Mutating a minibinder against a Conexibacter UspA domain-containing protein

The target was a UspA domain-containing protein from Conexibacter.

Target sequence: MADPTKHVLVLAGLTVVSGALRAALHARAARGPAEFTLLLPASEDGAAGHRERLLVAVERLRADGLDVAGQLGDPDPLLAVRQVWDPVEYDEIVLSTFPPGRSGWLERGVPRALERATGVPVAHVVAESP

Starting binder: NKSLEEIVEELKKYAEILLEEQKKSPILSVKHKEKYKKAIKELIEKVKNEEIINELKELIRSPKIDEEKVEKVIKKAVEDVKKNQ

Co-folded model of the target and the binder:
């Protein structure tokens, strides 16, 4: 029996284009069938630059052969996840951040808040500096 | 709350909107996607057949909208709801 495809929500800001996230998603897909949704918290008003960044990331991952789509969410990462996270739809969540000391999301306790909001463990990917 | 006909109309509307969006971009509107999913969940609440419920859930799980699959599953769901009412 083939393994069921898992649907993975990936929360990433500026690190959405990082090599670390790219490598992590490839590693996840190598462990079993996976489909990814990249959720970038960004306002609709400032969306042009954020949309382009997300598009670059999605298109690059698709060119690699991964099954990937994107969404622009609320600028607040926790509200973005609350809007999009759905246990019918998603099985796993990945959080991509800059390292400790350089990540406002880590300073605000986003990883624990995400675990609380989703009810599942958060796989944390740390990107190198931009 | 909503009738079967209202739910199906909304589901078809947002499926069509998302189909058009995905032709232009791999990035879909959160608002439109969430309304599409909400309509599917409302339809799930009316369906009794577990296999059809699972097919509806698969529509939610799919990152891309497949027009033929959406139409086929809606037809099955409508038939199930009418058969059990």
């Amino acid at each position: 029996m083939a393994d069921p495809t898992k649907h993975v929500l990936v929360l990433a800001g500026l690190t959405v284009v990082s090599g670390a996230l790219r490598a992590a998603l490839h590693a996840r897909a190598a462990r079993g069938p996976a489909e990814f949704t990249l959720l970038l918290p960004a306002s609709e008003d400032g969306a042009a630059g954020h949309r382009e960044r997300l598009l670059v990331a999605v298109e690059r991952l698709r060119a690699d052969g991964l099954d990937v789509a994107g969404q622009l969410g609320d600028p607040d990462p926790l509200l973005a996840v609350r809007q999009v996270w759905d246990p019918v739809e998603y099985d796993e969540i990945v959080l991509s951040t800059f390292p400790p000391g350089r990540s406002g999301w880590l300073e605000r306790g986003v990883p624990r808040a995400l675990e609380r909001a989703t009810g599942v463990p958060v796989a944390h990917v740390v990107a190198e500096s931009p | 709350n909503k009738s079967l006909e209202e739910i199906v109309e909304e589901l078809k509307k947002y499926a069509e909107i998302l189909l058009e969006e995905q032709k232009k971009s791999p990035i879909l509107s959160v608002k439109h996607k969430e309304k599409y999913k909400k309509a599917i969940k409302e339809l799930i609440e009316k369906v009794k057949n577990e296999e059809i419920i699972n097919e509806l859930k698969e529509l939610i799980r799919s990152p891309k909208i497949d027009e033929e699959k959406v139409e086929k599953v809606i037809k099955k769901a409508v038939e199930d709801v009418k058969k059990n009412q």

Nothing was measured at the bench: all structures and effects on binding are a model's predictions.

The first variant, R61→I, was predicted to weaken binding greatly. In the binder's third helix, R61 had formed a salt bridge with target D91 and hydrogen bonds to the backbone of T5 and V88. Isoleucine can make neither with its side chain, which may explain why no reliable complex emerged.

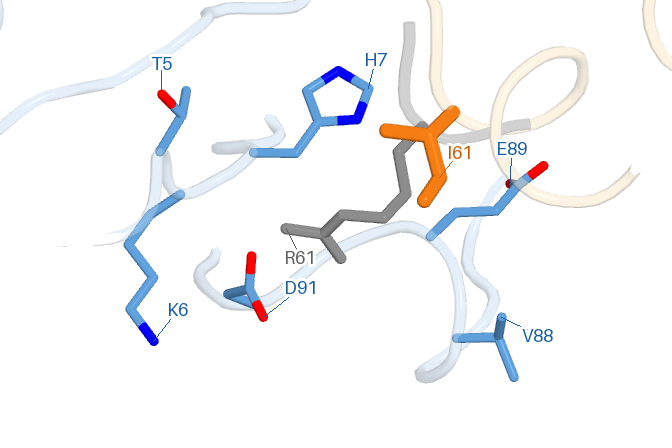
R61→I beside target T5, H7, V88 and D91, with the old side chain gray, the new one orange and target residues blue. Each close-up shows one of several predicted models, with close polar atoms joined by dashes; the text follows the consensus of the predictions, so the two can differ.

With K41→H, in the second helix, predicted affinity rose. The lysine's salt bridge to target D86 became a hydrogen bond, and the histidine also rested against V88. A compact polar ring may suit a spot where an acid adjoins a hydrophobic side chain. This variant became the parent, the design on which further mutations were made.

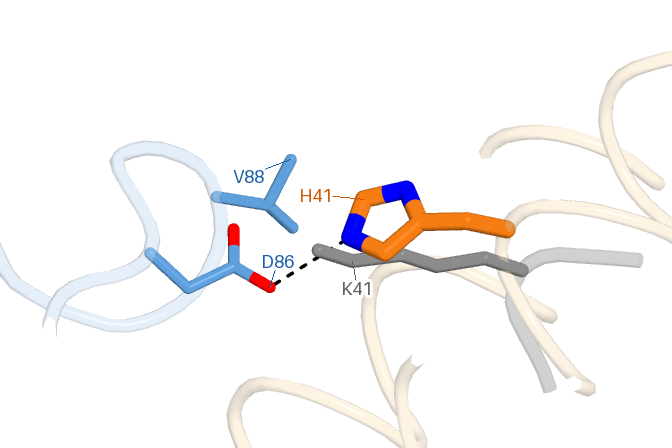
K41→H with target D86 and V88.

S29→Y/E34→R was predicted to weaken binding. In the loop before the second helix, the tyrosine only grazed target R51, much as serine had grazed Q71. The arginine packed against target Q83, but binder I27 lost contact with R51. Neither mutation could be blamed individually.

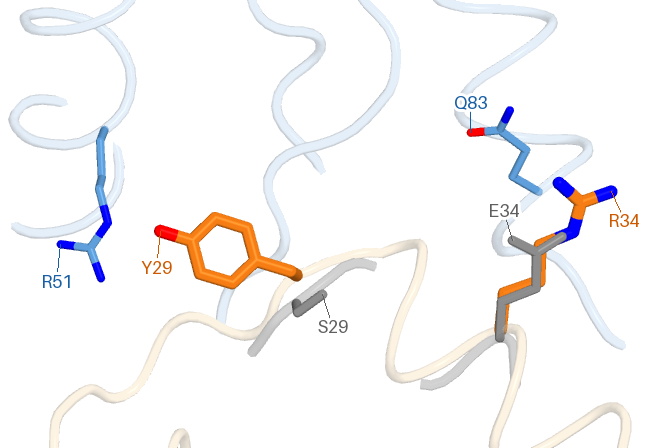
S29→Y/E34→R with target R51 and Q83.

Predicted affinity fell sharply with P26→I/K37→W, and the binder's placement became uncertain. The loop proline had lain against target L55 and V58, while K37, in the second helix, had bonded to E89 and the V84 backbone. Losing either the rigid ring or the positive charge could have been responsible.

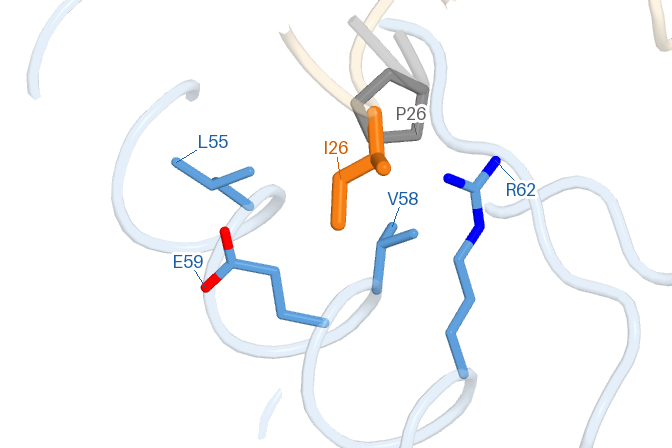
P26→I with target L55, V58, E59 and R62.

I27→H brought a large fall in predicted affinity. This loop isoleucine had nestled among target R51, L54, L55 and G70, whereas histidine kept only G70, hydrogen bonding to its backbone. Neighbouring P26 also lost its hold. The pocket appeared to need an aliphatic side chain, for which a new polar bond was poor compensation.

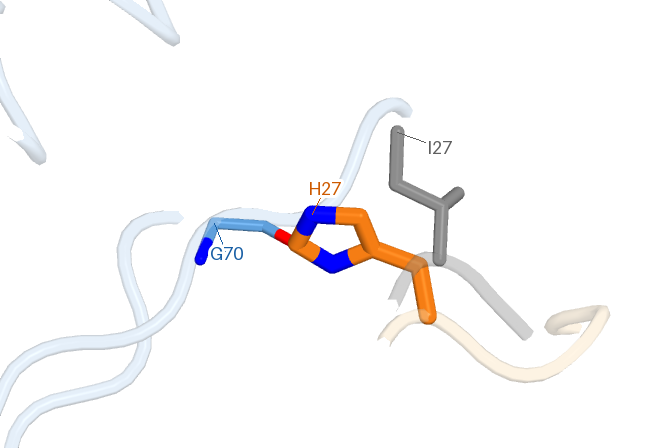
I27→H with target G70, the old binder superimposed on the new pose.

K37→M/K57→F was predicted to weaken binding substantially. Methionine barely reached target E89 and lacked the lysine's hydrogen bond to the V84 backbone. In the third helix, phenylalanine leaned on target V88 as K57 had. The lost polar bonds were the likelier cause, although the mutations were not separated.

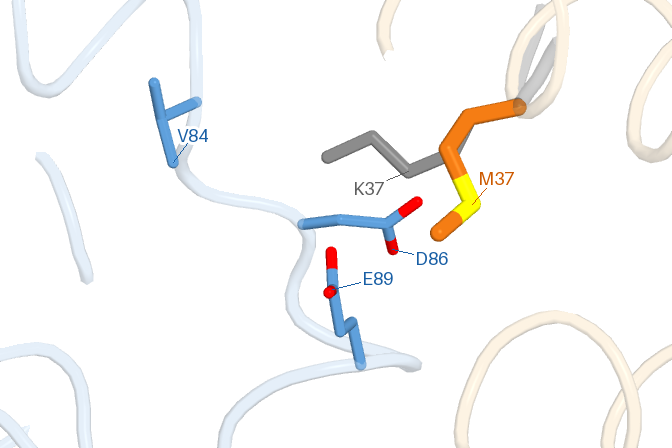
K37→M with target V84, D86 and E89.

For S25→F/R61→M, predicted affinity dropped steeply, and no dependable complex was found. The loop serine had only brushed target R51, but methionine removed the charge that paired R61 with target D91. This echoed R61→I, though the bulky phenylalanine may have contributed.

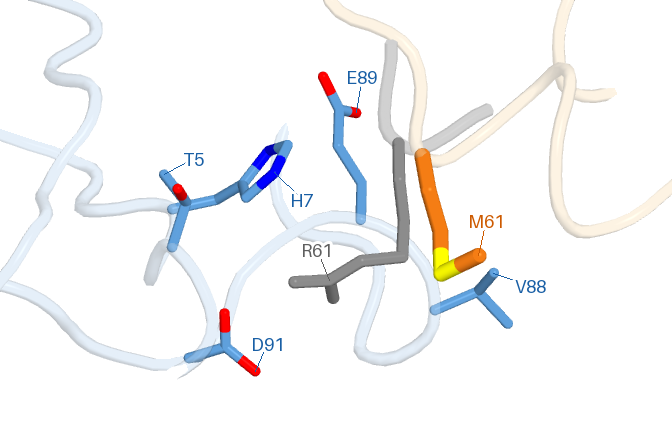
R61→M with target T5, H7, V88 and D91.

E34→Q left predicted affinity essentially unchanged. Acid and amide alike made only glancing contact with target Q83, suggesting that this charge mattered little. The parent was retained.

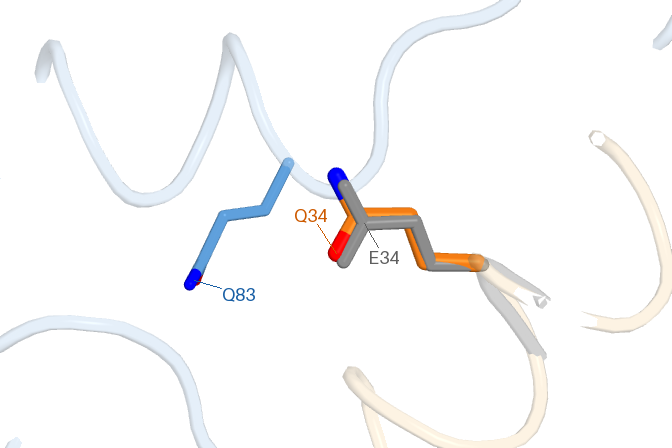
E34→Q with target Q83.

V30→T/I60→L also had little effect on predicted binding and was not kept. Valine, early in the second helix, had packed against target Q71, Q83 and V84. Threonine gave up V84 but hydrogen bonded to Q71 and the L72 backbone. In the third helix, leucine held target V88 but not E89, while binder H41 and R61 lost their packing on V88. Gains and losses may have cancelled.

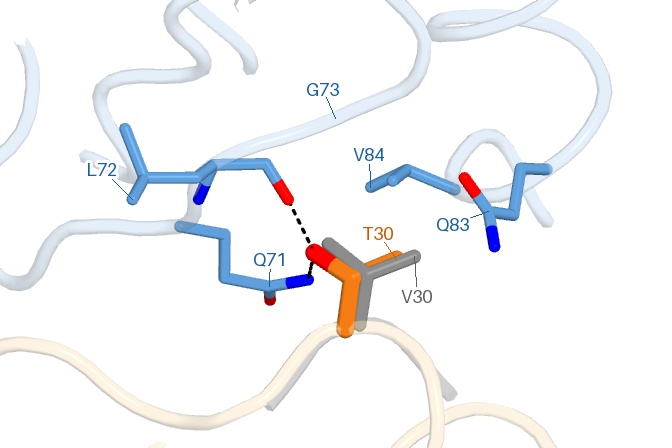
V30→T with target Q71, L72, Q83 and V84.

Predicted affinity fell with P26→Y/E34→L. Tyrosine preserved the backbone hydrogen bond to target G70 but left L55 and V58 to pack against and hydrogen bond with R62. Leucine, like the glutamate, scarcely touched target Q83. Binder I27 and R61 also lost packing, so the cost may have spread beyond the mutated sites.

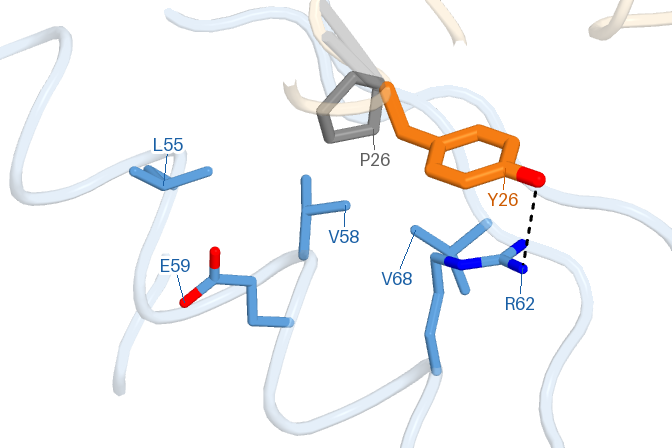
P26→Y with target L55, V58 and R62.

P26→G/L28→F was predicted to weaken binding markedly. Glycine lost the proline's packing and its backbone bond to target G70. F28 kept the leucine's own backbone bond to G70 and added one to L72, and binder S29 and V30 found new partners. A more flexible loop that left target L55 and V58 uncovered may have outweighed these gains.

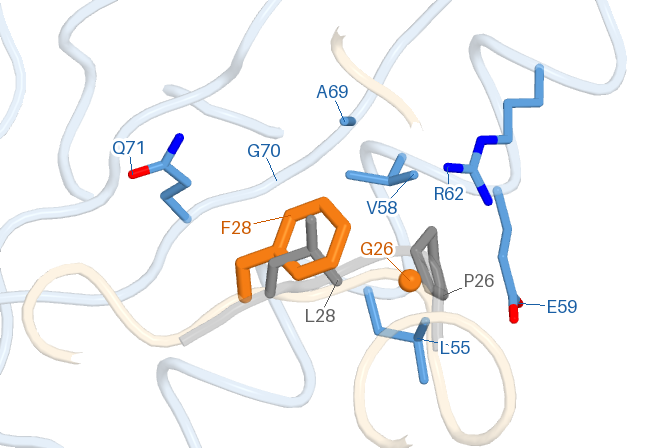
P26→G/L28→F with target L55, V58, R62 and G70.

With P26→E/V30→A, predicted affinity held about level, and the parent stayed. Glutamate exchanged the proline's contacts for a salt bridge with target R62. Alanine shed the valine's packing, but its backbone and that of binder L28 bonded to target L72. Proline was therefore replaceable in this combination, perhaps because charge pairing and backbone bonds made up the loss.

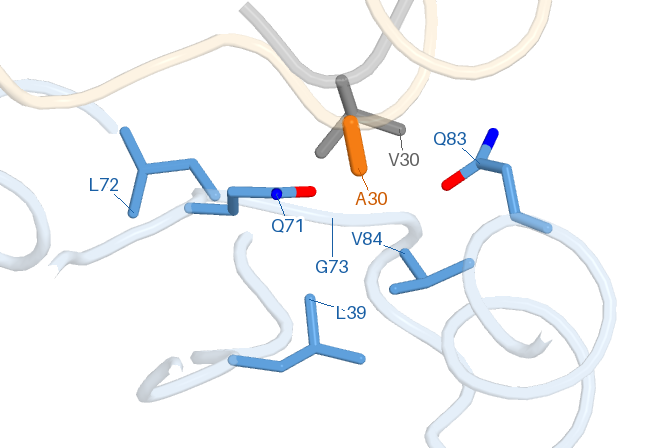
V30→A with target Q71, L72, Q83 and V84.

P26→K sent predicted affinity sharply down. Lysine abandoned target L55, V58 and G70 and placed its positive charge beside R62. Repulsion on top of lost packing was a plausible cause, consistent with the tolerance of glutamate in the preceding variant.

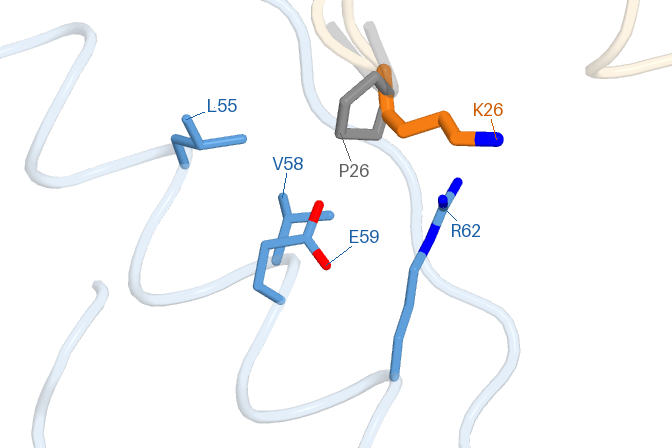
P26→K with target L55, V58 and R62.

P26→Y alone was predicted to weaken binding greatly. The ring again engaged target R62 in place of L55 and V58, apparently a poor trade even with the G70 backbone bond intact. The loss had been milder alongside E34→L, for reasons that residue's faint contact did not reveal.

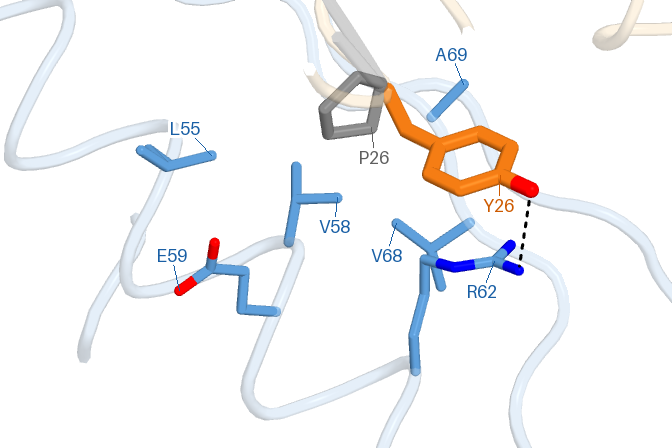
P26→Y with target L55, V58 and R62.

I53→K/P63→I was predicted to strengthen binding. Position 53, in the third helix, made no lasting target contact before or after. In the following loop, P63 had touched only target E35, whereas isoleucine spread across H7, E35, D67, V68 and A69. Its backbone also hydrogen bonded to E35, and unlike proline it had an amide hydrogen to offer. This fuller fit probably explained the gain, though P63→I was never tried alone. Both mutations passed into the new parent.

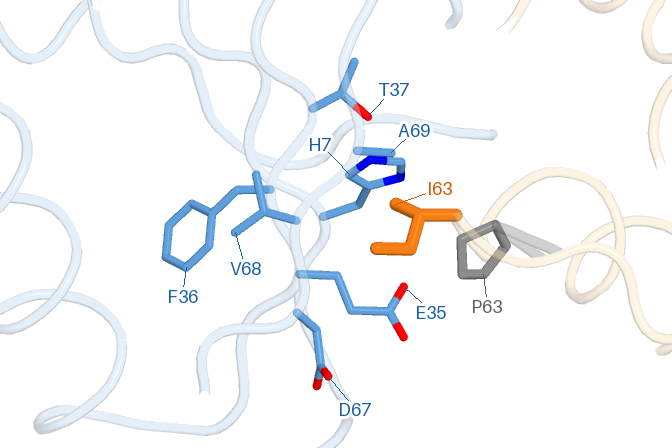
P63→I with target H7, E35, D67, V68 and A69.

On that parent, P26→Y/I27→D produced a large fall in predicted affinity. Tyrosine packed along target V58, E59 and R62 but lost L55. Aspartate formed a salt bridge with target R51 while giving up the isoleucine's contacts with L54, L55 and G70. As with histidine, a polar bond seemed unable to replace hydrophobic packing, although P26→Y had been costly by itself.

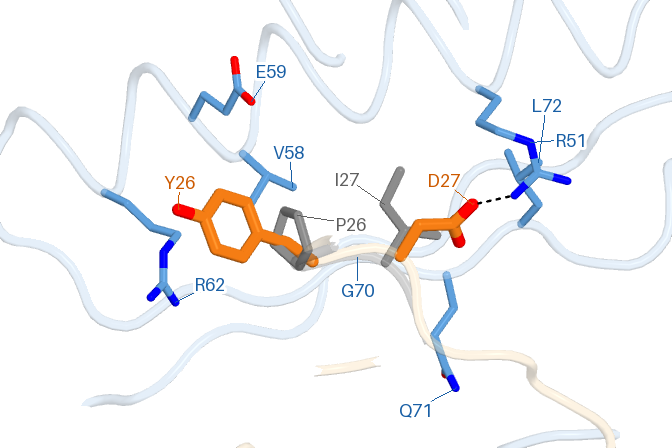
P26→Y/I27→D with target R51, V58, E59, R62 and G70.

The best design carried K41→H/I53→K/P63→I. It had a confidently modelled interface and was predicted to bind far more strongly than the starting binder.

Final binder: NKSLEEIVEELKKYAEILLEEQKKSPILSVKHKEKYKKAIHELIEKVKNEEIKNELKELIRSIKIDEEKVEKVIKKAVEDVKKNQ

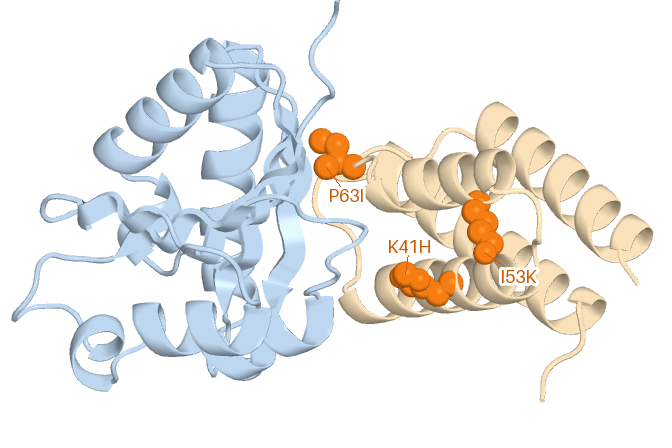
The final complex, with the target pale blue, the binder pale orange and the side chains that differ from the start as orange spheres.

The predictions favored a binder that covers the target's L54, L55 and V58 with compact nonpolar side chains, proline at 26 and isoleucine at 27, while the loop's backbone bonds to target G70. Around the target's acidic D86, E89 and D91, they favored polar partners: histidine at 41, arginine at 61 and probably lysine at 37. Isoleucine at 63, introduced together with lysine at 53, appeared to suit the strand surface around target H7, E35 and A69. Binder positions 30, 34 and 60 tolerated conservative changes. The mutations to avoid were polar residues at 27, lysine or tyrosine at 26, and hydrophobic replacements for R61 and probably K37.